User: The target is a winged helix-turn-helix domain-containing protein from Nocardioides lijunqiniae: MFDVQDVRLDPESRRAWRGAQEVVLSRKEFDLVHALISRAGDVVTRDELMREVWHTSFWTSSKTIDVHLGWVRRKLGDDPRAPHLITTVRGRGLRFETGERPTE

The starting nanobody is: QVQLQESGGGLVQPGGSLRLSCAASGSTSGIVIMGWYRQAPGKQREQVATIDSSGDTDYADSVKGRFTISRDNAKNTVYLQMNSLKPEDTAVYYCNAVKALPGYRFTESWGQGTQVTVSS

Modelled complex:
């Protein structure tokens, strides 16, 4: 079970929540969130995501990652104009933000 | 500008089959994902099946094993073979195409919808 910024993800049951509400993710969407949240705070490269989520040794379009990210952000309620859960680190990849706050 | 035209809907008895078709036309270059969604009266539109440019598919749990999405790249057409239909499958079925745009953007295009009615 991963629990970061009120997103919970259970790899065994393949279920996800935002706060108290269960969120229904597609297979690819779940695998994308899982790859990122399991390494929250770290940048995961697009090449790593292609290997881990699409499980393929042959070419697939990196744009499918961007589409799936957009769908995930919508389902998790992440603001597409100012995302706080999953950010794009330009030139490097994607990061699930830990949400650490200096005002605790 | 992508135009999508669905066909193949209709009335069928429980346990029956239908095959939906969706032909894409216009500016089809850059389509990354095509799929089928459905919306019953008073319910939210839900994903049924998608297929990406590499041929990888994804299905809603409620239709796994009964529905099959496929594509004919030469015709820019996707199909949804629906077997073992249930009254719960009654909905308007919409074709969807997702086109990638520069700058990590995308657009979605939708068809007009085709009615599928499963009635005893």
């Amino acid at each position: 079970m991963f629990d970061v910024q009120d997103v919970r993800l259970d790899p065994e049951s393949r279920r996800a929540w935002r706060g108290a509400q269960e969120v229904v993710l597609s297979r690819k969407e779940f695998d994308l969130v899982h790859a990122l949240i399991s390494r929250a705070g770290d940048v995961v490269t697009r090449d790593e995501l292609m290997r881990e989520v699409w499980h393929t040794s042959f070419w697939t379009s990196s744009k499918t990652i961007d589409v799936h990210l957009g769908w995930v952000r919508r389902k998790l309620g992440d603001d597409p104009r100012a995302p706080h859960l999953i950010t794009t680190v330009r030139g490097r990849g994607l990061r699930f933000e830990t949400g650490e706050r200096p005002t605790e | 500008q992508v135009q999508l035209q669905e066909s193949g809907g209709g009335l069928v008895q429980p346990g029956g089959s239908l095959r939906l078709s969706c032909a894409a036309s216009g500016s089809t270059s850059g389509i990354v994902i095509m799929g089928w969604y459905r919306q019953a009266p008073g319910k939210q539109r839900e994903q049924v099946a998608t297929i990406d440019s590499s041929g990888d598919t994804d299905y809603a749990d409620s239709v796994k094993g009964r529905f099959t999405i496929s594509r004919d790249n030469a015709k820019n057409t996707v199909y949804l073979q629906m077997n073992s239909l249930k009254p719960e499958d009654t909905a308007v079925y919409y074709c969807n195409a997702v086109k990638a745009l520069p700058g990590y953007r995308f657009t979605e295009s939708w068809g007009q919808g085709t009615q599928v009615t499963v009635s005893s």

Where does it sit?

Model: Mainly on the target's helical stretch from Lys63 to Arg74. Nanobody CDR1 and CDR3 cover Val67 and Trp71 there, while Asp56 in CDR2 forms a salt bridge with target Lys28. Numbering is sequential along each chain, without an antibody scheme. Every structure and binding effect here is computed, and none is measured.

User: Can you tell me whether Asp58Asn in CDR2 with Tyr104Glu in CDR3 improves or worsens binding?

Model: It is predicted to worsen it greatly. Originally Asp58 grazes target residues Ser26 to Lys28, and Tyr104 rests on target Asp66. The mutant has no reliable pose. Removing an acid near basic residues or adding one beside Asp66 could each be responsible.

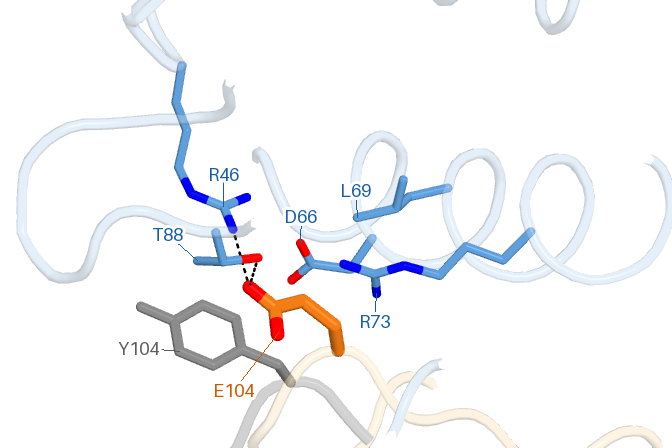
Tyr104Glu near target Arg46, Asp66 and Arg73, with the old side chain gray, the new one orange and target residues blue. Each close-up shows one of several predicted models, with close polar atoms joined by dashes; only those that persist from model to model count as bonds in the text.

User: Determine whether binding rises after Asp56Ser in CDR2.

Model: Yes, predicted binding rises sharply, making this the best design so far. The salt bridge to target Lys28 becomes a hydrogen bond. A small, neutral serine may satisfy the lysine at a lower cost in shed water than aspartate.

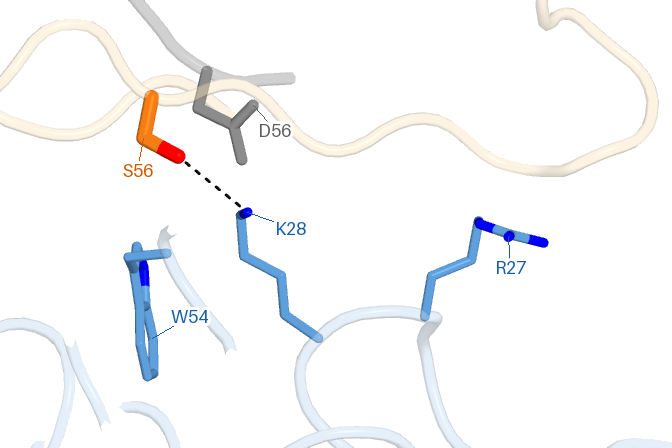
Asp56Ser beside target Arg27, Lys28 and Trp54.

User: Is the mutant with Val98Ala and Thr107Val, both in CDR3, worth pursuing?

Model: Yes, it is predicted to bind better, and both swaps carry forward. Val98 touches target Val67 and Trp71; alanine reaches only Val67, while binder Glu108 now lies against Trp71. The smaller residue may make room, but the credit cannot be separated from the swap at 107, although neither residue there keeps a target contact.

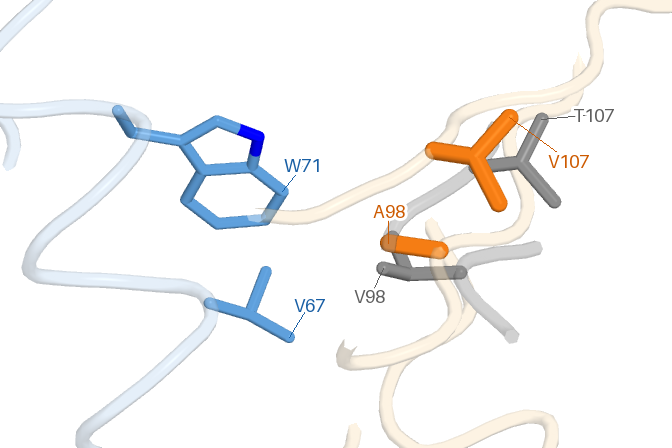
Val98Ala and Thr107Val, with target Val67 and Trp71.

User: With Tyr104Arg and Phe106Tyr in CDR3, is it a stronger or weaker binder than the best design so far?

Model: Much weaker, by prediction. Tyr104 by now hydrogen-bonds to target Arg46 and also contacts Asp66, Leu69, Thr88 and Leu94. Arginine loses the last three and brings positive charge near Arg46. Tyr106 keeps phenylalanine's contacts with target Val67, Gly70 and Trp71, and hydrogen-bonds to Arg74 instead of leaning on it. Either swap could carry the cost.

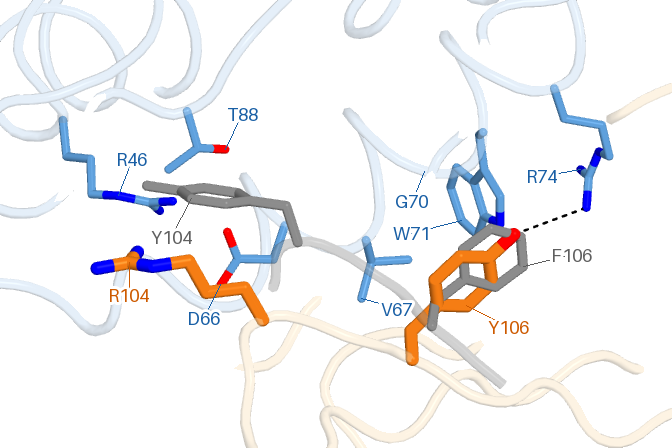
Tyr104Arg and Phe106Tyr among target Arg46, Asp66, Trp71 and Arg74.

User: Does Asp52Gly in CDR2 with Tyr104Thr improve or worsen binding?

Model: It worsens predicted binding. Glycine gives up Asp52's hydrogen bonds to target Trp54 and Thr64, and binder Ser56 lets go of target Lys28. Thr104 loses target Arg46 and Leu94 but gains hydrogen bonds to Arg73 and Thr88. The weakened CDR2 network is a plausible cause, though not an isolated one.

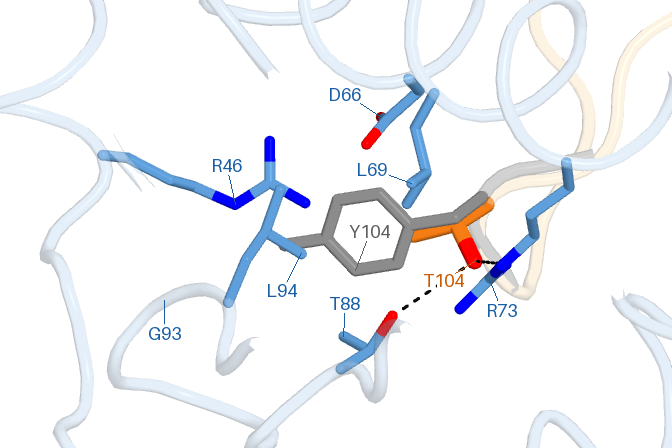
Tyr104Thr near target Asp66, Leu69, Arg73 and Thr88.

User: Does binding rise after Val32Ile in CDR1 and Asp58Pro?

Model: No, it is expected to fall steeply. Isoleucine touches the same target residues as valine: Lys63, Thr64 and Val67. Proline stays against target Lys28 but loses Asp58's hydrogen bonds to Ser26 and the Lys28 backbone. That loss, or proline's rigidity, may matter, though crowding by isoleucine remains possible.

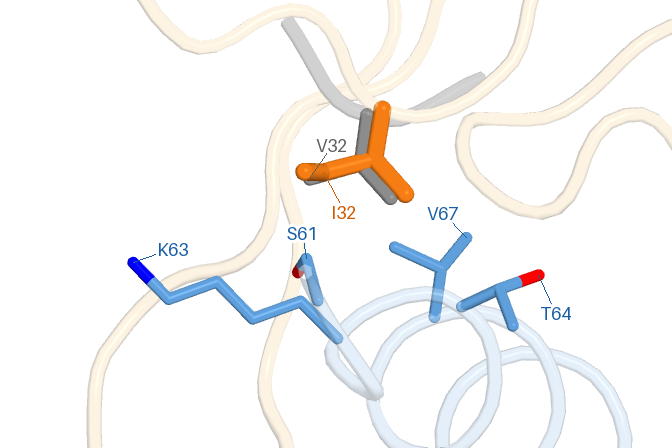
Val32Ile against target Lys63, Thr64 and Val67.

User: Is Ile33Thr in CDR1 with Arg105Val in CDR3 worth pursuing?

Model: No, it is predicted to bind much worse, and no dependable pose emerges. Ile33 covers target Val67 and Trp71, whereas Arg105 has no lasting contact. I suspect the smaller, polar threonine suits that hydrophobic patch poorly, but valine could also alter the CDR3 loop.

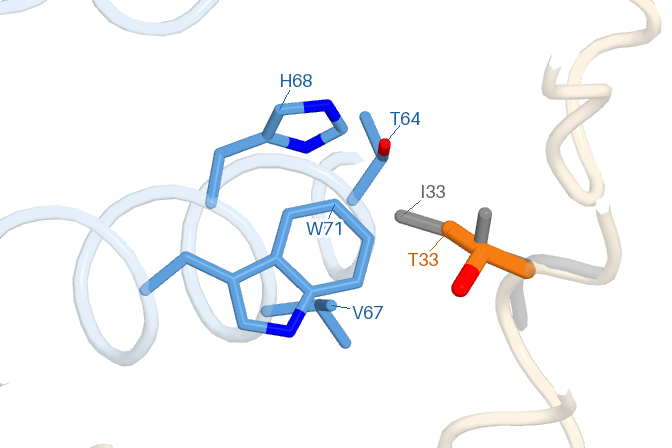
Ile33Thr near target Val67, His68 and Trp71.

User: Is Asp52Glu with Tyr104Gly stronger or weaker than the best design so far?

Model: Stronger in the prediction, so both swaps stay. The longer Glu52 keeps the hydrogen bonds to target Trp54 and Thr64 and adds a salt bridge to Lys28. Gly104 trades all of tyrosine's side-chain contacts for a backbone-to-backbone hydrogen bond with target Gly70. The backbones of binder Thr57 and Gly103 also bond to target Lys28 and Arg73, respectively, while binder Ala98 leaves target Val67. Extra reach and a closer-fitting loop may both contribute.

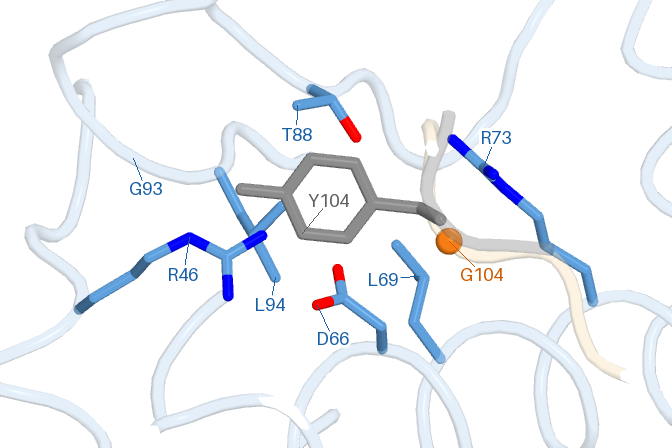
Tyr104Gly with target Arg46, Asp66, Leu69 and Arg73.

User: Can you tell me whether Asp58Ser with Gly104Leu helps or hurts?

Model: It hurts predicted binding. Serine still touches target Lys28 but loses aspartate's bond to its backbone. Leucine contacts target Asp66 and Thr88 instead of bonding to Gly70. The backbone bonds from binder Thr57 and Gly103 also go, and binder Phe106 leaves target Arg74. Both loops lose contacts, so the blame is unclear.

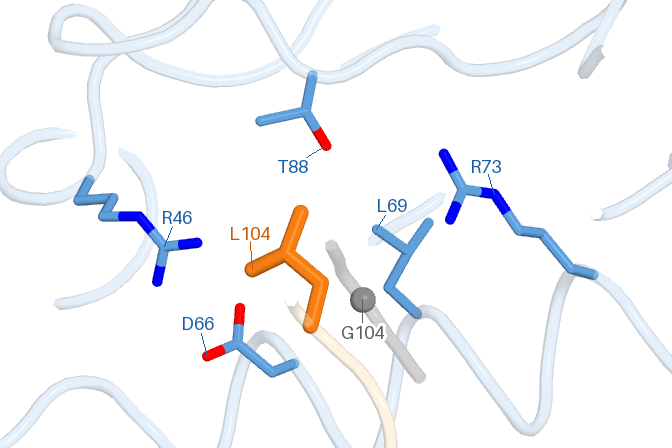
Gly104Leu near target Asp66 and Thr88.

User: Determine whether binding rises after Tyr59Lys in CDR2.

Model: No, predicted binding stays about flat, and the swap is not kept. Tyrosine only brushes target Arg27 and lysine holds no contact, suggesting a peripheral position. Binder Arg105 newly touches target Pro80, without evident benefit.

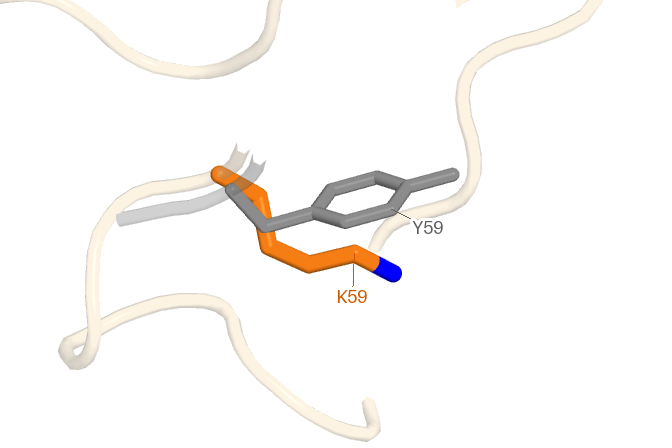
Tyr59Lys, with no target residue close enough to be drawn.

User: Is Thr57Glu in CDR2 worth pursuing?

Model: Not for binding, which is predicted to be essentially unchanged, so threonine stays. The hydrogen bond from this position moves from target Lys28 to Arg27. Both residues bond through their backbone, which may explain why the side chain matters little.

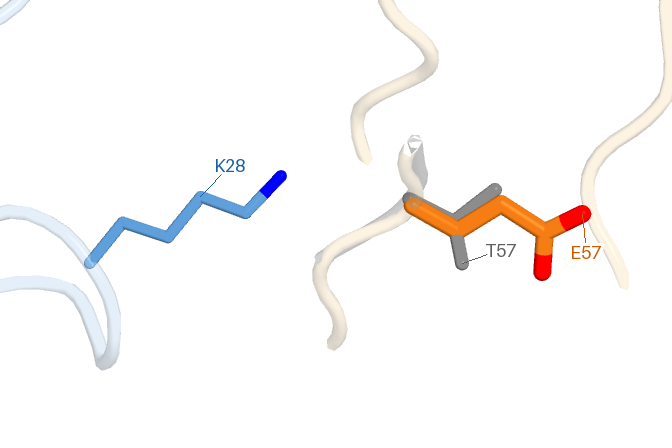
Thr57Glu near target Lys28.

User: Is Val32Leu with Gly104Arg stronger or weaker than the best design so far?

Model: Neither; it is modelled as about on par and is not adopted. Leucine keeps target Lys63 and Thr64 but loses Val67. Arginine exchanges the bond to target Gly70 for contact with Asp66 and the like-charged Arg46. Binder Asp58 gains a bond to target Ser26, while binder Glu52, Gly103 and Phe106 lose contacts. These changes do not explain the tie, but Arg104 is evidently tolerable in this setting.

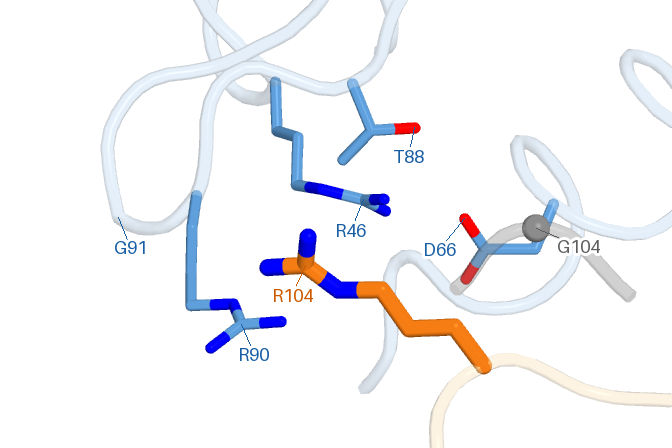
Gly104Arg near target Arg46 and Asp66, with the old binder laid onto the new pose.

User: Does Tyr59Phe with Gly104Ala improve or worsen binding?

Model: Neither; the prediction looks neutral, and the best design so far stands. Phenylalanine drops tyrosine's faint contact with target Arg27. Alanine loses the bond to target Gly70 but nestles against Asp66 and Leu69, which may compensate.

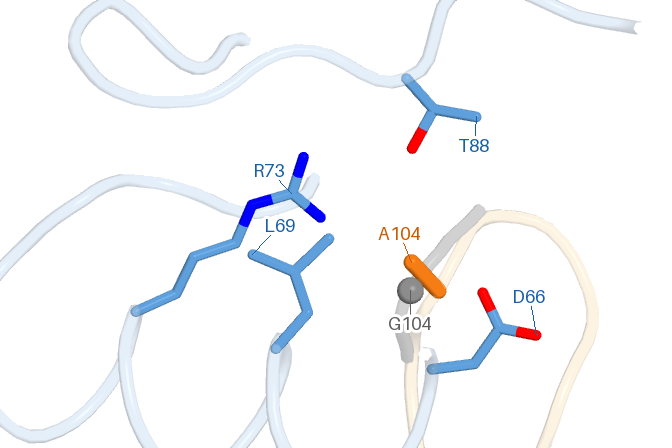
Gly104Ala beside target Asp66 and Leu69.

User: Does binding rise after Glu52Tyr, with Asn96His in CDR3?

Model: No, computed binding drops sharply, and the pose becomes too uncertain to read. Glu52 links target Lys28, Trp54 and Thr64, while Asn96 only skims target Trp71. A bulky, uncharged ring probably cannot replace that network, although histidine may add to the damage.

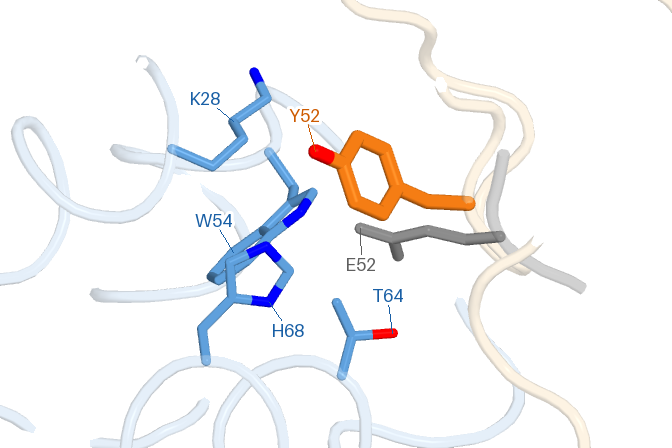
Glu52Tyr among target Lys28, Trp54, Thr64 and His68.

User: Is Ser56Tyr with Thr57Glu worth pursuing?

Model: No, it is expected to bind far worse. Tyrosine lies against target Lys28 without serine's hydrogen bond, position 57 loses its backbone bond, and binder Glu52 loses its salt bridge. Since Thr57Glu alone looks neutral, tyrosine is the likely cause, perhaps by crowding the groups around the lysine.

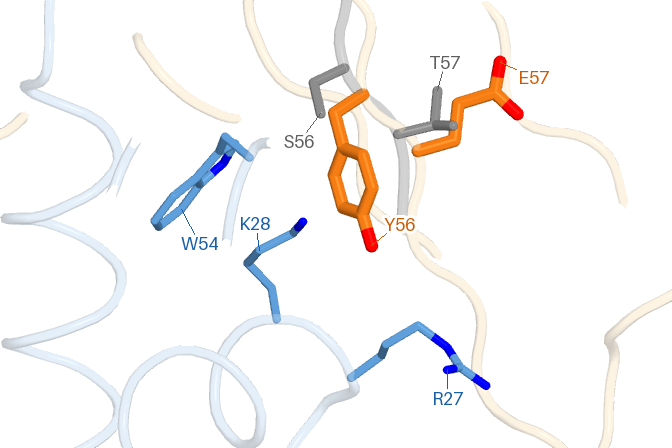
Ser56Tyr and Thr57Glu near target Arg27, Lys28 and Trp54.

User: Is Gly104His with Arg105Gly stronger or weaker than the best design so far?

Model: Neither, about level in the prediction, so neither swap is kept. Histidine hydrogen-bonds to target Arg46 and Asp66 in place of Gly70, and Gly105 drops arginine's slight contact with Asp66. CDR3 also gains backbone bonds to target Lys63 and contact with Val67, while losing ties to Arg73 and Arg74. The loop seems to find a comparable alternative fit.

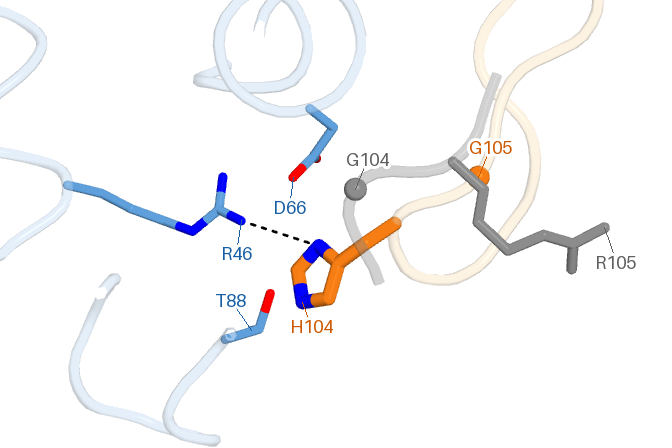
Gly104His and Arg105Gly near target Arg46 and Asp66, with the old binder laid onto the new pose.

User: Can you tell me whether Glu52Asp with Phe106His improves or worsens binding?

Model: It worsens it in the model. The shorter aspartate loses the salt bridge to target Lys28 and only grazes Trp54 and Thr64. Histidine keeps target Val67, Gly70 and Trp71 but not Arg74. Binder Thr57 loses its bond too, though binder Asp58 and Gly104 bond to target Ser26 and Arg73, respectively. Reduced reach or a more polar ring on hydrophobic surface could explain the decline.

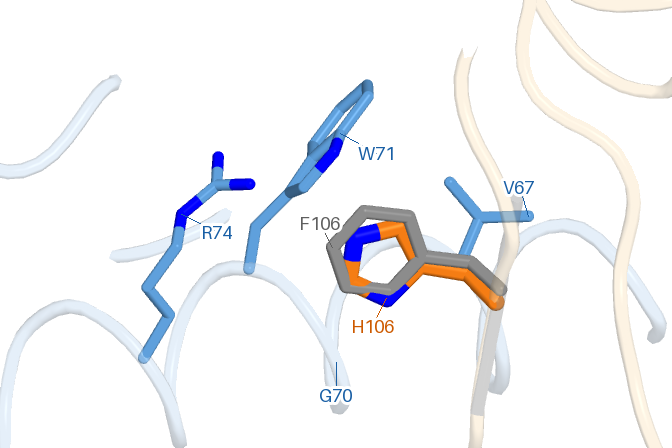
Phe106His against target Val67, Gly70, Trp71 and Arg74.

User: Determine whether binding rises after Asp58Glu and Phe106Leu.

Model: No, it is predicted to stay roughly flat, and the pair is not adopted. Glutamate keeps aspartate's bond to the target Lys28 backbone and adds one to that of Arg27. Leucine covers target Val67, Gly70 and Trp71, missing only Arg74. Binder Ala98 regains target Val67, while backbone bonds from binder residues 57, 103 and 104 disappear. Preserving an acid and a hydrophobic side chain may be enough.

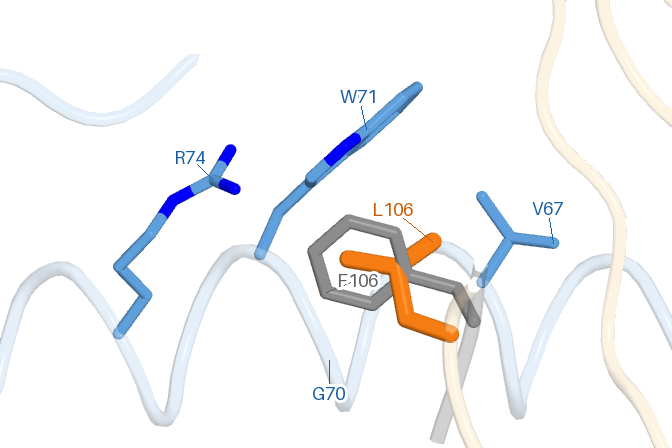
Phe106Leu against target Val67, Gly70, Trp71 and Arg74.

User: Which design is best overall?

Model: The one carrying Asp52Glu, Asp56Ser, Val98Ala, Tyr104Gly and Thr107Val. It is predicted to bind far better than the start, with a confidently modelled interface.

Its sequence is: QVQLQESGGGLVQPGGSLRLSCAASGSTSGIVIMGWYRQAPGKQREQVATIESSGSTDYADSVKGRFTISRDNAKNTVYLQMNSLKPEDTAVYYCNAAKALPGGRFVESWGQGTQVTVSS

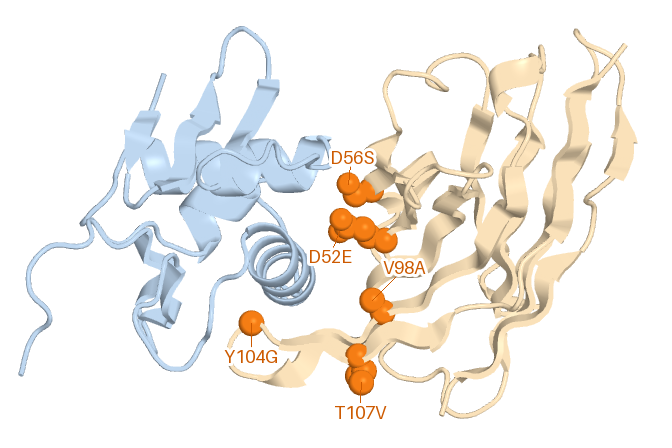
The final complex, with the target pale blue, the binder pale orange and side chains that differ from the start as orange spheres.

User: What does this target want from a binder?

Model: The predictions favor a polar network around target Lys28. Binder position 52 suits glutamate, long enough to link that lysine with Trp54 and Thr64. Position 56 suits a small hydrogen-bonding serine, the clearest single gain. Position 58 appears to want an acid, since every mutant lacking one fares worse, though always alongside another swap.

On the target helix, they favor nonpolar cover from Lys63 to Trp71, supplied by binder Val32, Ile33, Ala100 and Phe106, with leucine apparently tolerated at 32 and 106. Binder Glu108 borders this patch, bonding to target Trp71 and pairing with Arg74. The best design has small residues at 98 and 104, although 104 accepts several side chains, and 57 and 59 look permissive.

The predictions argue against bulky rings at 52 and 56 and against shortening the side chain at 52. More tentatively, since the evidence comes from paired swaps, they suggest avoiding glutamate at 104 and polar replacements at 33 or 106.